How a nanobody's side chains meet the helices of fumarase D

The target is fumarase D from Enterobacterales, in a chain that may be one domain of the protein.

Target sequence: MKYSDTFMRQHEEMCQVVGNIVFALAEAGHDSHRENIVAVLRNELAEPGKWEPDQVLYLQLAIDLLNARQG

The site is mostly helical. It offers apolar side chains (Val17, Ile21, Ala24, Leu25, Ala28, Val40, Leu59), polar ones (Gln16, Asn20, Gln55) and acidic ones (Glu13, Glu27, Glu44, Asp54), with Tyr58 also on a helix. His30, Lys50 and Trp51 lie in loops.

The binder is a nanobody, numbered sequentially along the chain.

Starting design: QVQLQESGGGLVQAGGSLRLSCAASGTPIFLYAAGWYRQAPGKEREFVAAIVNRLNIEYADSVKGRFTISRDNAKNTVYLQMNSLKPEDTAVYYCAVGSILFGGRRSKDYWGQGTQVTVSS

Backbone model:
Amino acid sequence: MKYSDTFMRQHEEMCQVVGNIVFALAEAGHDSHRENIVAVLRNELAEPGKWEPDQVLYLQLAIDLLNARQG
Amino acid sequence: QVQLQESGGGLVQAGGSLRLSCAASGTPIFLYAAGWYRQAPGKEREFVAAIVNRLNIEYADSVKGRFTISRDNAKNTVYLQMNSLKPEDTAVYYCAVGSILFGGRRSKDYWGQGTQVTVSS
Repeated sequence: MKYSDTFMRQHEEMCQVVGNIVFALAEAGHDSHRENIVAVLRNELAEPGKWEPDQVLYLQLAIDLLNARQG
Repeated sequence: QVQLQESGGGLVQAGGSLRLSCAASGTPIFLYAAGWYRQAPGKEREFVAAIVNRLNIEYADSVKGRFTISRDNAKNTVYLQMNSLKPEDTAVYYCAVGSILFGGRRSKDYWGQGTQVTVSS
């Protein structure tokens, strides 16, 4: 299957963010329920200037994907 | 804002021990890698130890077997236990944290102001 060199980049960044959150929650003794992951992501977005614009996008997309509904 | 407050520095005889603490406020440190760095007069700041989690810890060769980094997520605090201290360990010790969310890449680092450790012979 062929696609652009950067096609998977966004998905990979989203996976890495969520994976790091899951391991961090586990070590702190917290459950990795979807709501806990989204709460961490929202808290990160609430810190102005902490992340570059593309990183902000990946955090927002991870929230959107975790909260996605099928109609 | 993340703020770091270091404590535990002081004067100690060679062969002695000190425990440094780095208390973080403003965010839970379990989302951060944490590290200790030191700078002696006239020298560049050097890496001492870092922790991401209990399975991913790194030490400088000069401190392996003598120093132990650890973290208490409930107290939001990072520690450096320093045993078998030598005069060469004399330096200002700095705590630093950086977010792990993108694997430590392009994260803003937060630094403490440093605590003096002096080891007399």

CDR3 supplies most of its interface. Phe102 lies against the target's Val17, Trp51, Gln55, Tyr58 and Leu59, while Arg105 and Arg106 form salt bridges with the target's Glu13 and Asp54. From CDR1, Phe30 covers Ala24 and its neighbors, and Tyr32 hydrogen-bonds to Lys50. Framework Arg71 pairs with Glu27. Everything said here about binding rests on computed structures, not on measurements. Each variant below is compared with the working design, the best found so far.

What happens when Phe30→Val in CDR1 is combined with Arg106→Thr in CDR3?

Predicted affinity hardly changes, and the working design stays as it is. Its Phe30 lies against the target's Ala24, Leu25, Ala28 and His30; Val30 reaches only Ala24 and Glu27. Arg106 gives up its salt bridge with Asp54, and Thr106 just brushes Lys50 and Trp51. In return, the binder's Asn73 side chain bonds to the backbone of Glu27, and Arg105 gains a backbone hydrogen bond to Gln55. These gains may offset the losses.

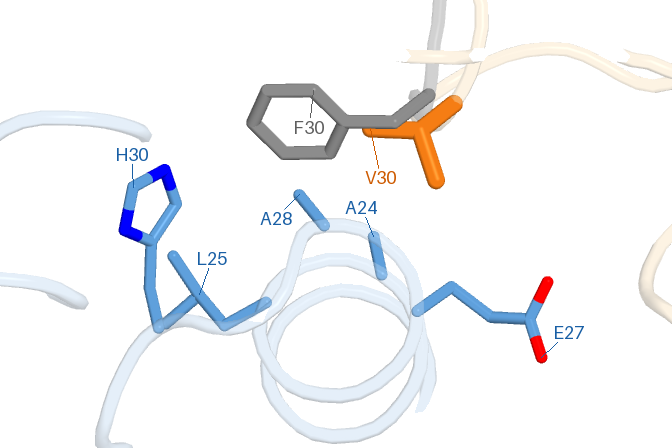
Phe30→Val, with the target's Ala24, Leu25, Glu27, Ala28 and His30; the old side chain is gray, the new one orange and the target's residues blue. Only one of the repeated predictions is pictured each time, with dashes for its possible hydrogen bonds; the text goes by what most predictions agree on, which may be fewer bonds.

What do Asn53→His in CDR2 and Phe102→Met in CDR3 do together?

Predicted affinity decreases sharply, so neither edit is kept. In the working design Asn53 only grazes the target's Glu27, whereas Phe102 spreads over Val17, Trp51, Gln55, Tyr58 and Leu59. The variant's placement on the target is too uncertain for its new contacts to be read. Methionine is apolar but not aromatic, which may suit this patch less well, though the pair does not separate the two edits.

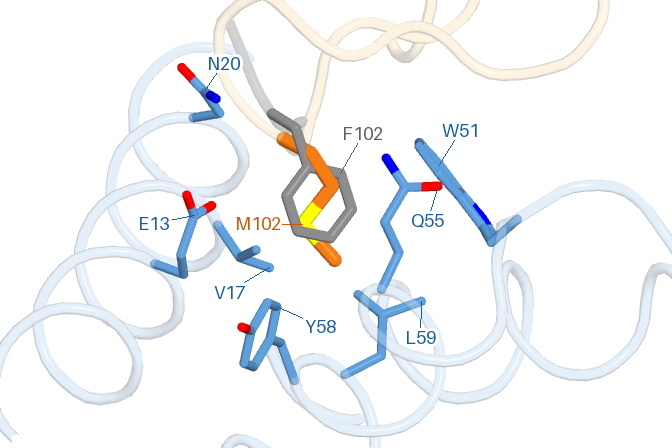
Phe102→Met, with the target's Glu13, Val17, Asn20, Trp51, Gln55, Tyr58 and Leu59.

Two CDR3 glycines change next: what do Gly98→Thr and Gly103→Leu bring?

Predicted affinity increases, and both edits enter the working design. Neither new side chain does much at the target itself: Thr98 has no steady contact, and Leu103 only skims Asn20. The gains lie nearby, where the binder's Ile100 now meets Ala24, Leu101 meets Val17 and Arg106 adds a backbone hydrogen bond to Gln55. Ser107 loses its contact with Trp51. The benefit is probably indirect, and its split between the edits is unknown.

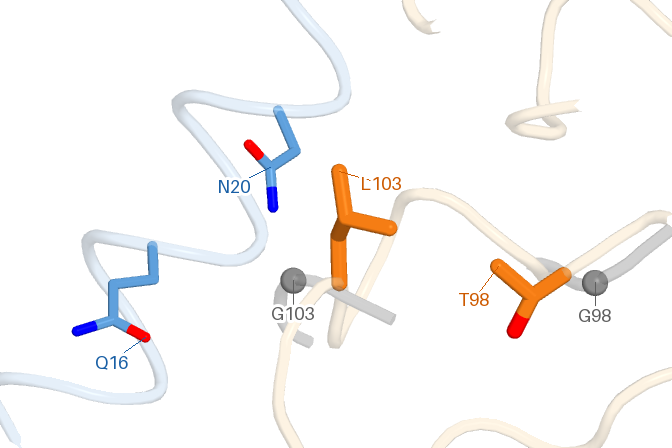
Gly98→Thr and Gly103→Leu, with the target's Gln16 and Asn20.

Can edits away from the target matter, such as Pro28→Leu in CDR1 with Ile57→Thr in CDR2?

They can: predicted affinity decreases, and the working design is unchanged. Neither position has a steady target contact before or after. Yet the binder's Arg71 loses its salt bridge with Glu27, Ile100 leaves Ala24 and Leu101 leaves Val17. The effect therefore seems indirect, and the contacts do not show which edit causes it.

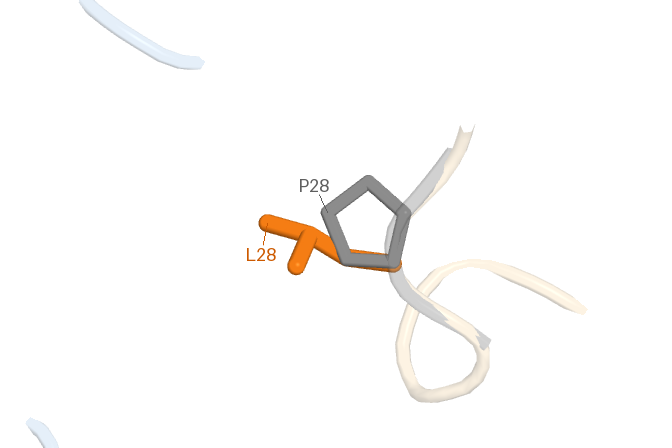
Pro28→Leu, where no target residue is close enough to be drawn.

How does the interface take Leu31→Val in CDR1 along with Arg106→His in CDR3?

Badly, by the model's account: there is a large decrease in predicted affinity, and both edits are dropped. Leu31 rests on the target's Val40, while the smaller Val31 only skims Ala24, Val40 and Glu44. Arg106 loses its salt bridge with Asp54 and its bonding and packing at Gln55; His106 lies against Glu52 instead. Histidine is shorter than arginine and less reliably charged, which may explain part of the fall. A new hydrogen bond from the binder's Tyr110 to Glu47 does not make up for it.

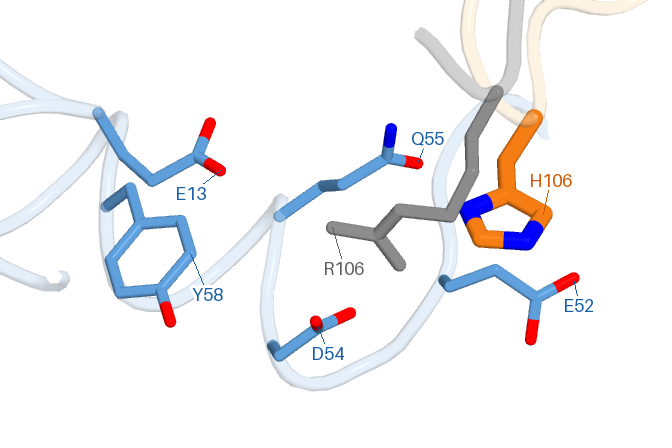
Arg106→His, with the target's Glu13, Glu52, Asp54, Gln55 and Tyr58.

What if Phe30→Tyr in CDR1 is paired with Phe102→Val in CDR3?

Predicted affinity falls a long way, and the working design stands. Tyr30 still covers the target's Ala24, Ala28 and His30, losing only Leu25. Val102 is left just touching Asn20, where Phe102 had covered Val17, Trp51, Gln55, Tyr58 and Leu59. The binder's Leu103 moves onto Val17, and Arg105 takes over the salt bridge with Asp54 from Arg106. Valine is probably too small to fill the space of the phenylalanine ring, although the edits are not tested apart.

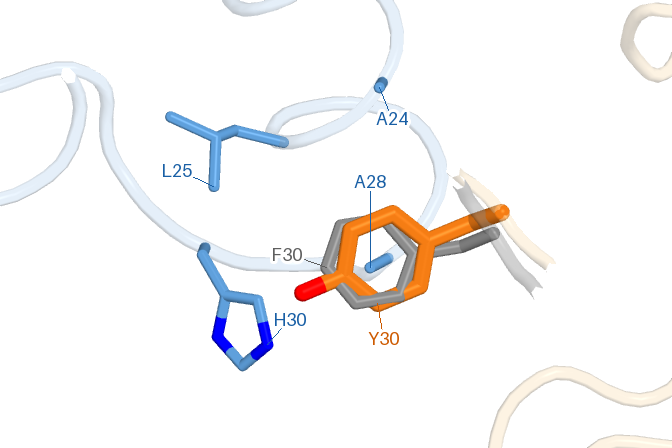
Phe30→Tyr, with the target's Ala24, Leu25, Ala28 and His30.

What follows from Val52→Pro in CDR2 together with Asp109→Glu in CDR3?

Here predicted affinity increases, and the working design takes up both edits. Val52 had only a faint contact with the target's Glu27, which Pro52 gives up, and position 109 has no steady contact with either residue. The one gain is that the binder's Leu103 now rests on Asn20. That is a thin explanation, and the contacts do not say which edit helps.

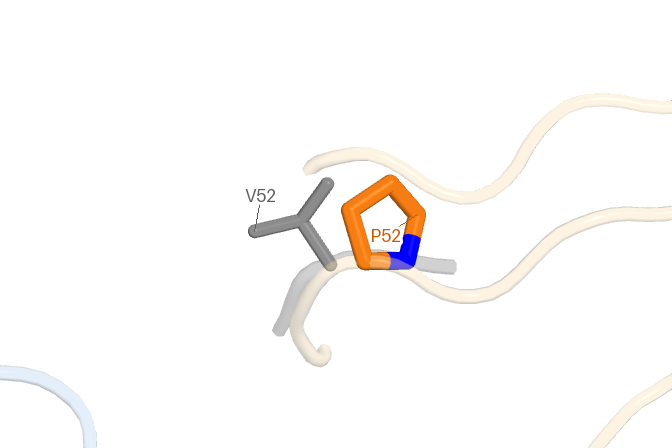
Val52→Pro, where no target residue is close enough to be drawn.

Would Asn53→Lys in CDR2, made with Ser99→Gly in CDR3, be tolerated?

The prediction is a steep decrease in affinity, so the working design keeps Asn53 and Ser99. Asn53 merely grazes the target's Glu27, and Ser99 rests on Trp51. No trustworthy placement emerges for the variant, so its contacts cannot be compared. Lysine's positive charge should suit Glu27, so charge does not explain the fall; glycine's missing side chain may contribute.

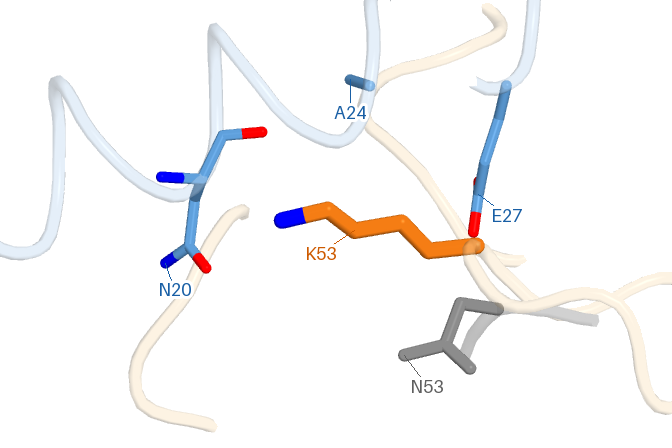
Asn53→Lys, with the target's Asn20, Ala24 and Glu27.

Does a positive charge suffice at position 106, if Arg106→Lys comes with Ile100→Pro, both in CDR3?

Predicted affinity decreases greatly, and neither edit is carried forward. Arg106 has salt bridges with the target's Glu52 and Asp54 and also holds Gln55; Lys106 has no steady contact. Pro100 keeps the backbone hydrogen bond to Asn20 but no longer rests on that residue. The binder's Arg105 picks up Asp54 and Gln55 while losing Gln16, and Leu101 and Leu103 leave Val17 and Asn20. Charge alone may not replace arginine's larger polar group, but the proline could be equally to blame.

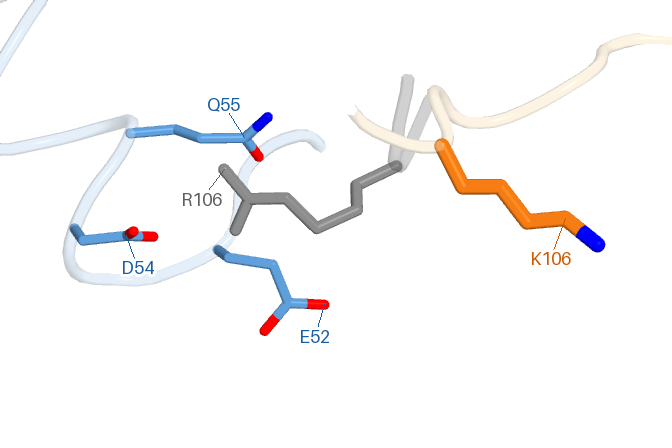
Arg106→Lys, with the target's Glu52, Asp54 and Gln55.

Now a single edit in CDR1: can Phe30→Leu do the work of the aromatic ring?

Not fully, since predicted affinity decreases and Phe30 remains. Leu30 still covers the target's Ala24 and Ala28 but loses Leu25 and His30, and the binder's Leu103 comes off Asn20. Leucine is apolar but smaller and not aromatic, so it likely covers less of this surface.

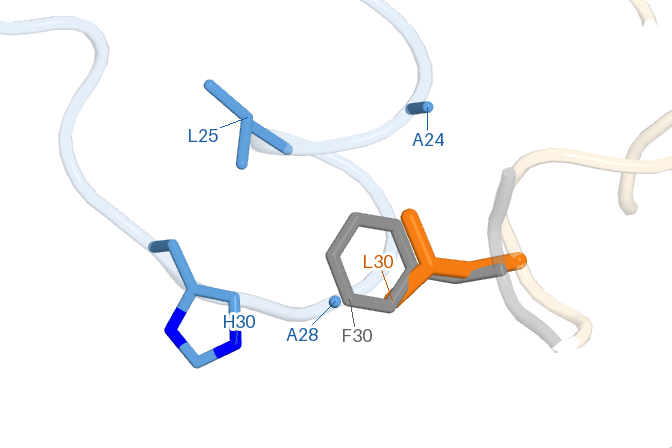
Phe30→Leu, with the target's Ala24, Leu25, Ala28 and His30.

What becomes of the end of CDR3 under Ser107→Ala and Tyr110→Gly?

A large drop in predicted affinity follows, leaving the working design as before. Ala107 actually sits more firmly on the target's Trp51 than Ser107 does. Tyr110's light touch on Glu47 and Lys50 vanishes with glycine, which has no side chain to offer. Elsewhere in the binder, Leu101 loses its backbone hydrogen bond to Asn20 and Leu103 its packing there, while Gln1 gains a backbone hydrogen bond to Glu47. The losses may outweigh the gains, but the edits cannot be ranked.

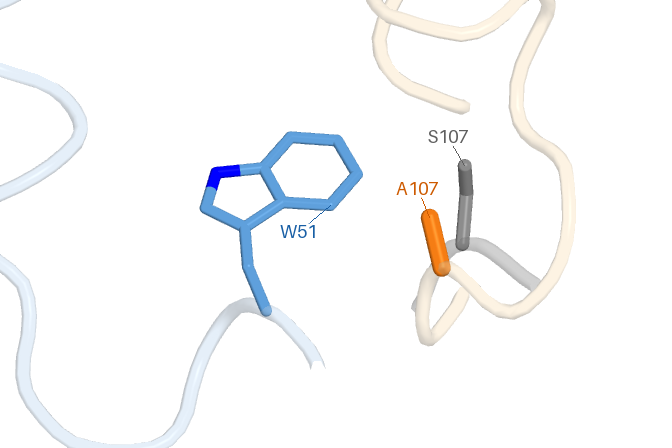
Ser107→Ala, with the target's Trp51.

What does a larger aromatic do at the center of CDR3, with Phe102→Trp alone?

It raises predicted affinity, and Trp102 joins the working design. Trp102 keeps all the phenylalanine's neighbors on the target, Val17, Trp51, Gln55, Tyr58 and Leu59, and adds a hydrogen bond to Glu13. The binder's Arg105 loses its salt bridge with Glu13 and its backbone hydrogen bond to Gln55. Tryptophan's larger ring system, which can also hydrogen-bond, plausibly repays that loss.

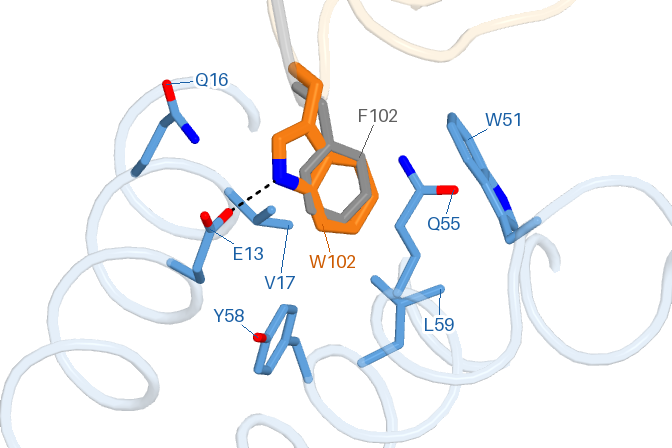
Phe102→Trp, with the target's Glu13, Gln16, Val17, Trp51, Gln55, Tyr58 and Leu59.

If position 107 rests on a tryptophan, does the more apolar Ser107→Val help?

On its own, this edit brings a large decrease in predicted affinity, and Ser107 stays. Val107 still lies against the target's Trp51, so that contact is not what fails. Instead, the binder's Ile100 comes away from Asn20 and Ala24, and Leu101 shifts from Val17 toward Asn20. Trp102 gains packing on Glu13, and Leu103 a backbone hydrogen bond to Gln16. Valine's extra bulk may disturb the loop, though the contacts only partly account for so large a fall.

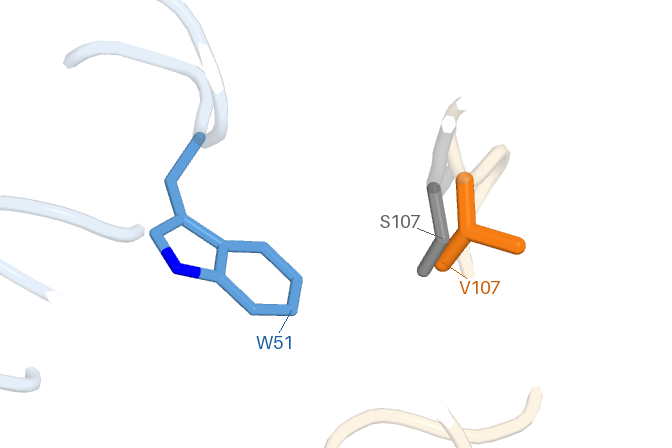
Ser107→Val, with the target's Trp51.

How do Leu31→Phe and Tyr32→Pro, side by side in CDR1, fare?

Predicted affinity is much lower, and the working design is kept. Leu31 loses its place on the target's Val40, and Pro32 cannot replace Tyr32's hydrogen bond to Lys50; neither new residue has a steady contact. The binder's Phe30 shifts from His30 to Val40, and Ile100 and Leu103 both leave Asn20. Asn73's new bond to the backbone of Glu27 is small compensation. Losing tyrosine's polar group may matter, but the pair hides each edit's share.

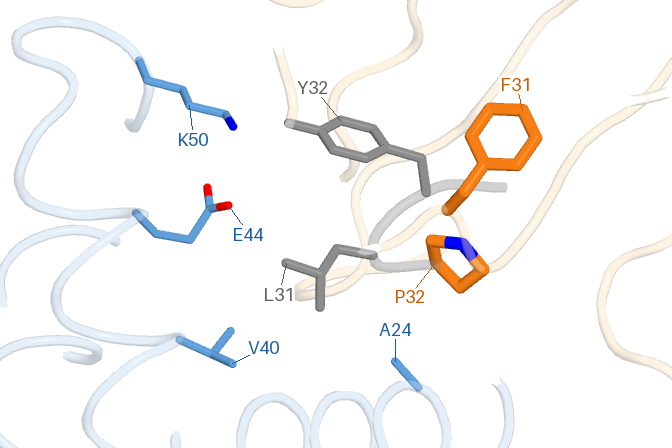
Leu31→Phe and Tyr32→Pro, with the target's Ala24, Val40, Glu44 and Lys50.

Is Tyr110 in CDR3 replaceable by another polar residue, through Tyr110→Asn alone?

Predicted affinity decreases, so tyrosine stays. Its contact with the target's Lys50 is slight, and Asn110 has none. The binder's neighboring Lys108 also loses its side-chain hydrogen bond to the backbone of Gly49. Asparagine is smaller and lacks the ring, which may leave this end of the loop less well supported.

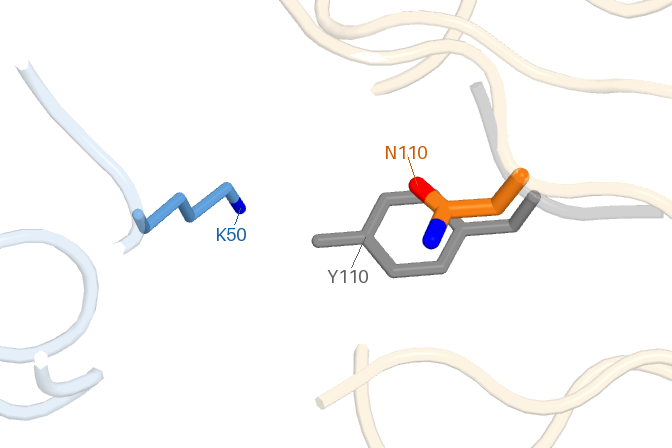
Tyr110→Asn, with the target's Lys50.

Finally, what if Tyr32→Phe in CDR1 accompanies Ser99→Gly in CDR3?

The model again predicts much lower affinity, and neither edit is adopted. Phe32 keeps the ring but not the hydroxyl, and the hydrogen bond to the target's Lys50 becomes a glancing touch. Gly99 loses the contact with Trp51 altogether. Both losses fit the result, and nothing here separates them.

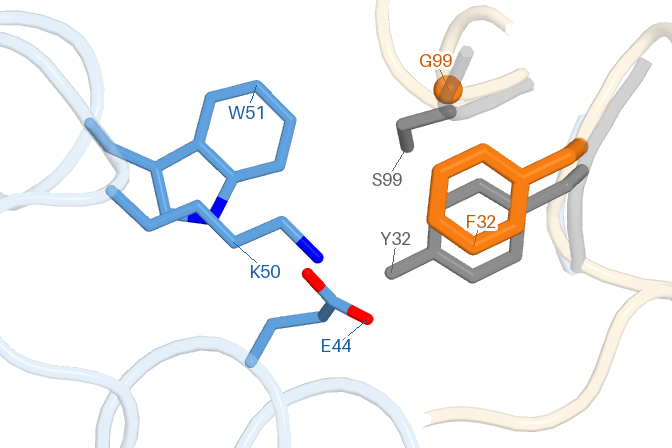
Tyr32→Phe and Ser99→Gly, with the target's Glu44, Lys50 and Trp51.

The best design overall is therefore the working design carrying Gly98→Thr, Gly103→Leu, Val52→Pro, Asp109→Glu and Phe102→Trp. Its predicted affinity is far higher than that of the starting design.

Final design: QVQLQESGGGLVQAGGSLRLSCAASGTPIFLYAAGWYRQAPGKEREFVAAIPNRLNIEYADSVKGRFTISRDNAKNTVYLQMNSLKPEDTAVYYCAVTSILWLGRRSKEYWGQGTQVTVSS

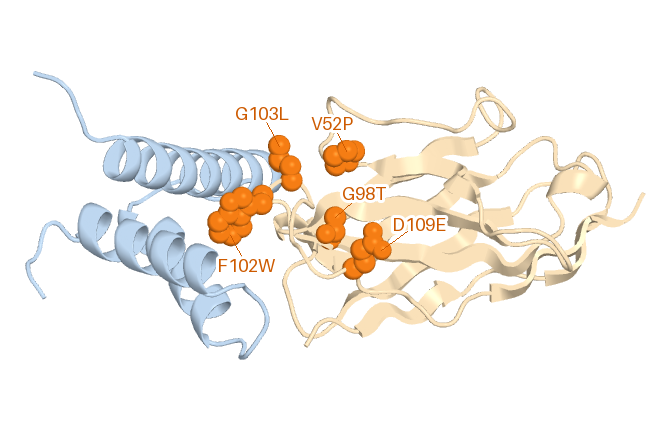
The whole final complex, with the target pale blue, the binder pale orange and the side chains that differ from the start as orange spheres.

What, then, does this target want from a binder? The predictions most clearly favor a large aromatic at position 102, set among Val17, Trp51, Gln55, Tyr58 and Leu59. Tryptophan improves on phenylalanine there, and the pairs containing methionine or valine fall sharply. Position 30 favors phenylalanine over Ala24, Leu25, Ala28 and His30: leucine alone costs affinity, though valine in a pair makes little difference. At 106, arginine suits Asp54 and Gln55. The pairs with histidine or lysine do badly, but the one with threonine holds level, so the need is not settled.

Serine is best left at 107, where valine alone is costly, and tyrosine at 110, where asparagine alone is too. Leu31, Tyr32, Asn53, Ser99 and Ile100 change only in pairs that lose heavily; keeping them is the cautious choice, not a proven need. Thr98, Leu103, Pro52 and Glu109 are favored only as the pairs in which they arrive. Above all, the predictions advise against shrinking the aromatic at 102, and against judging an edit by its own contacts alone, since residues that hardly touch the target can still shift those that do.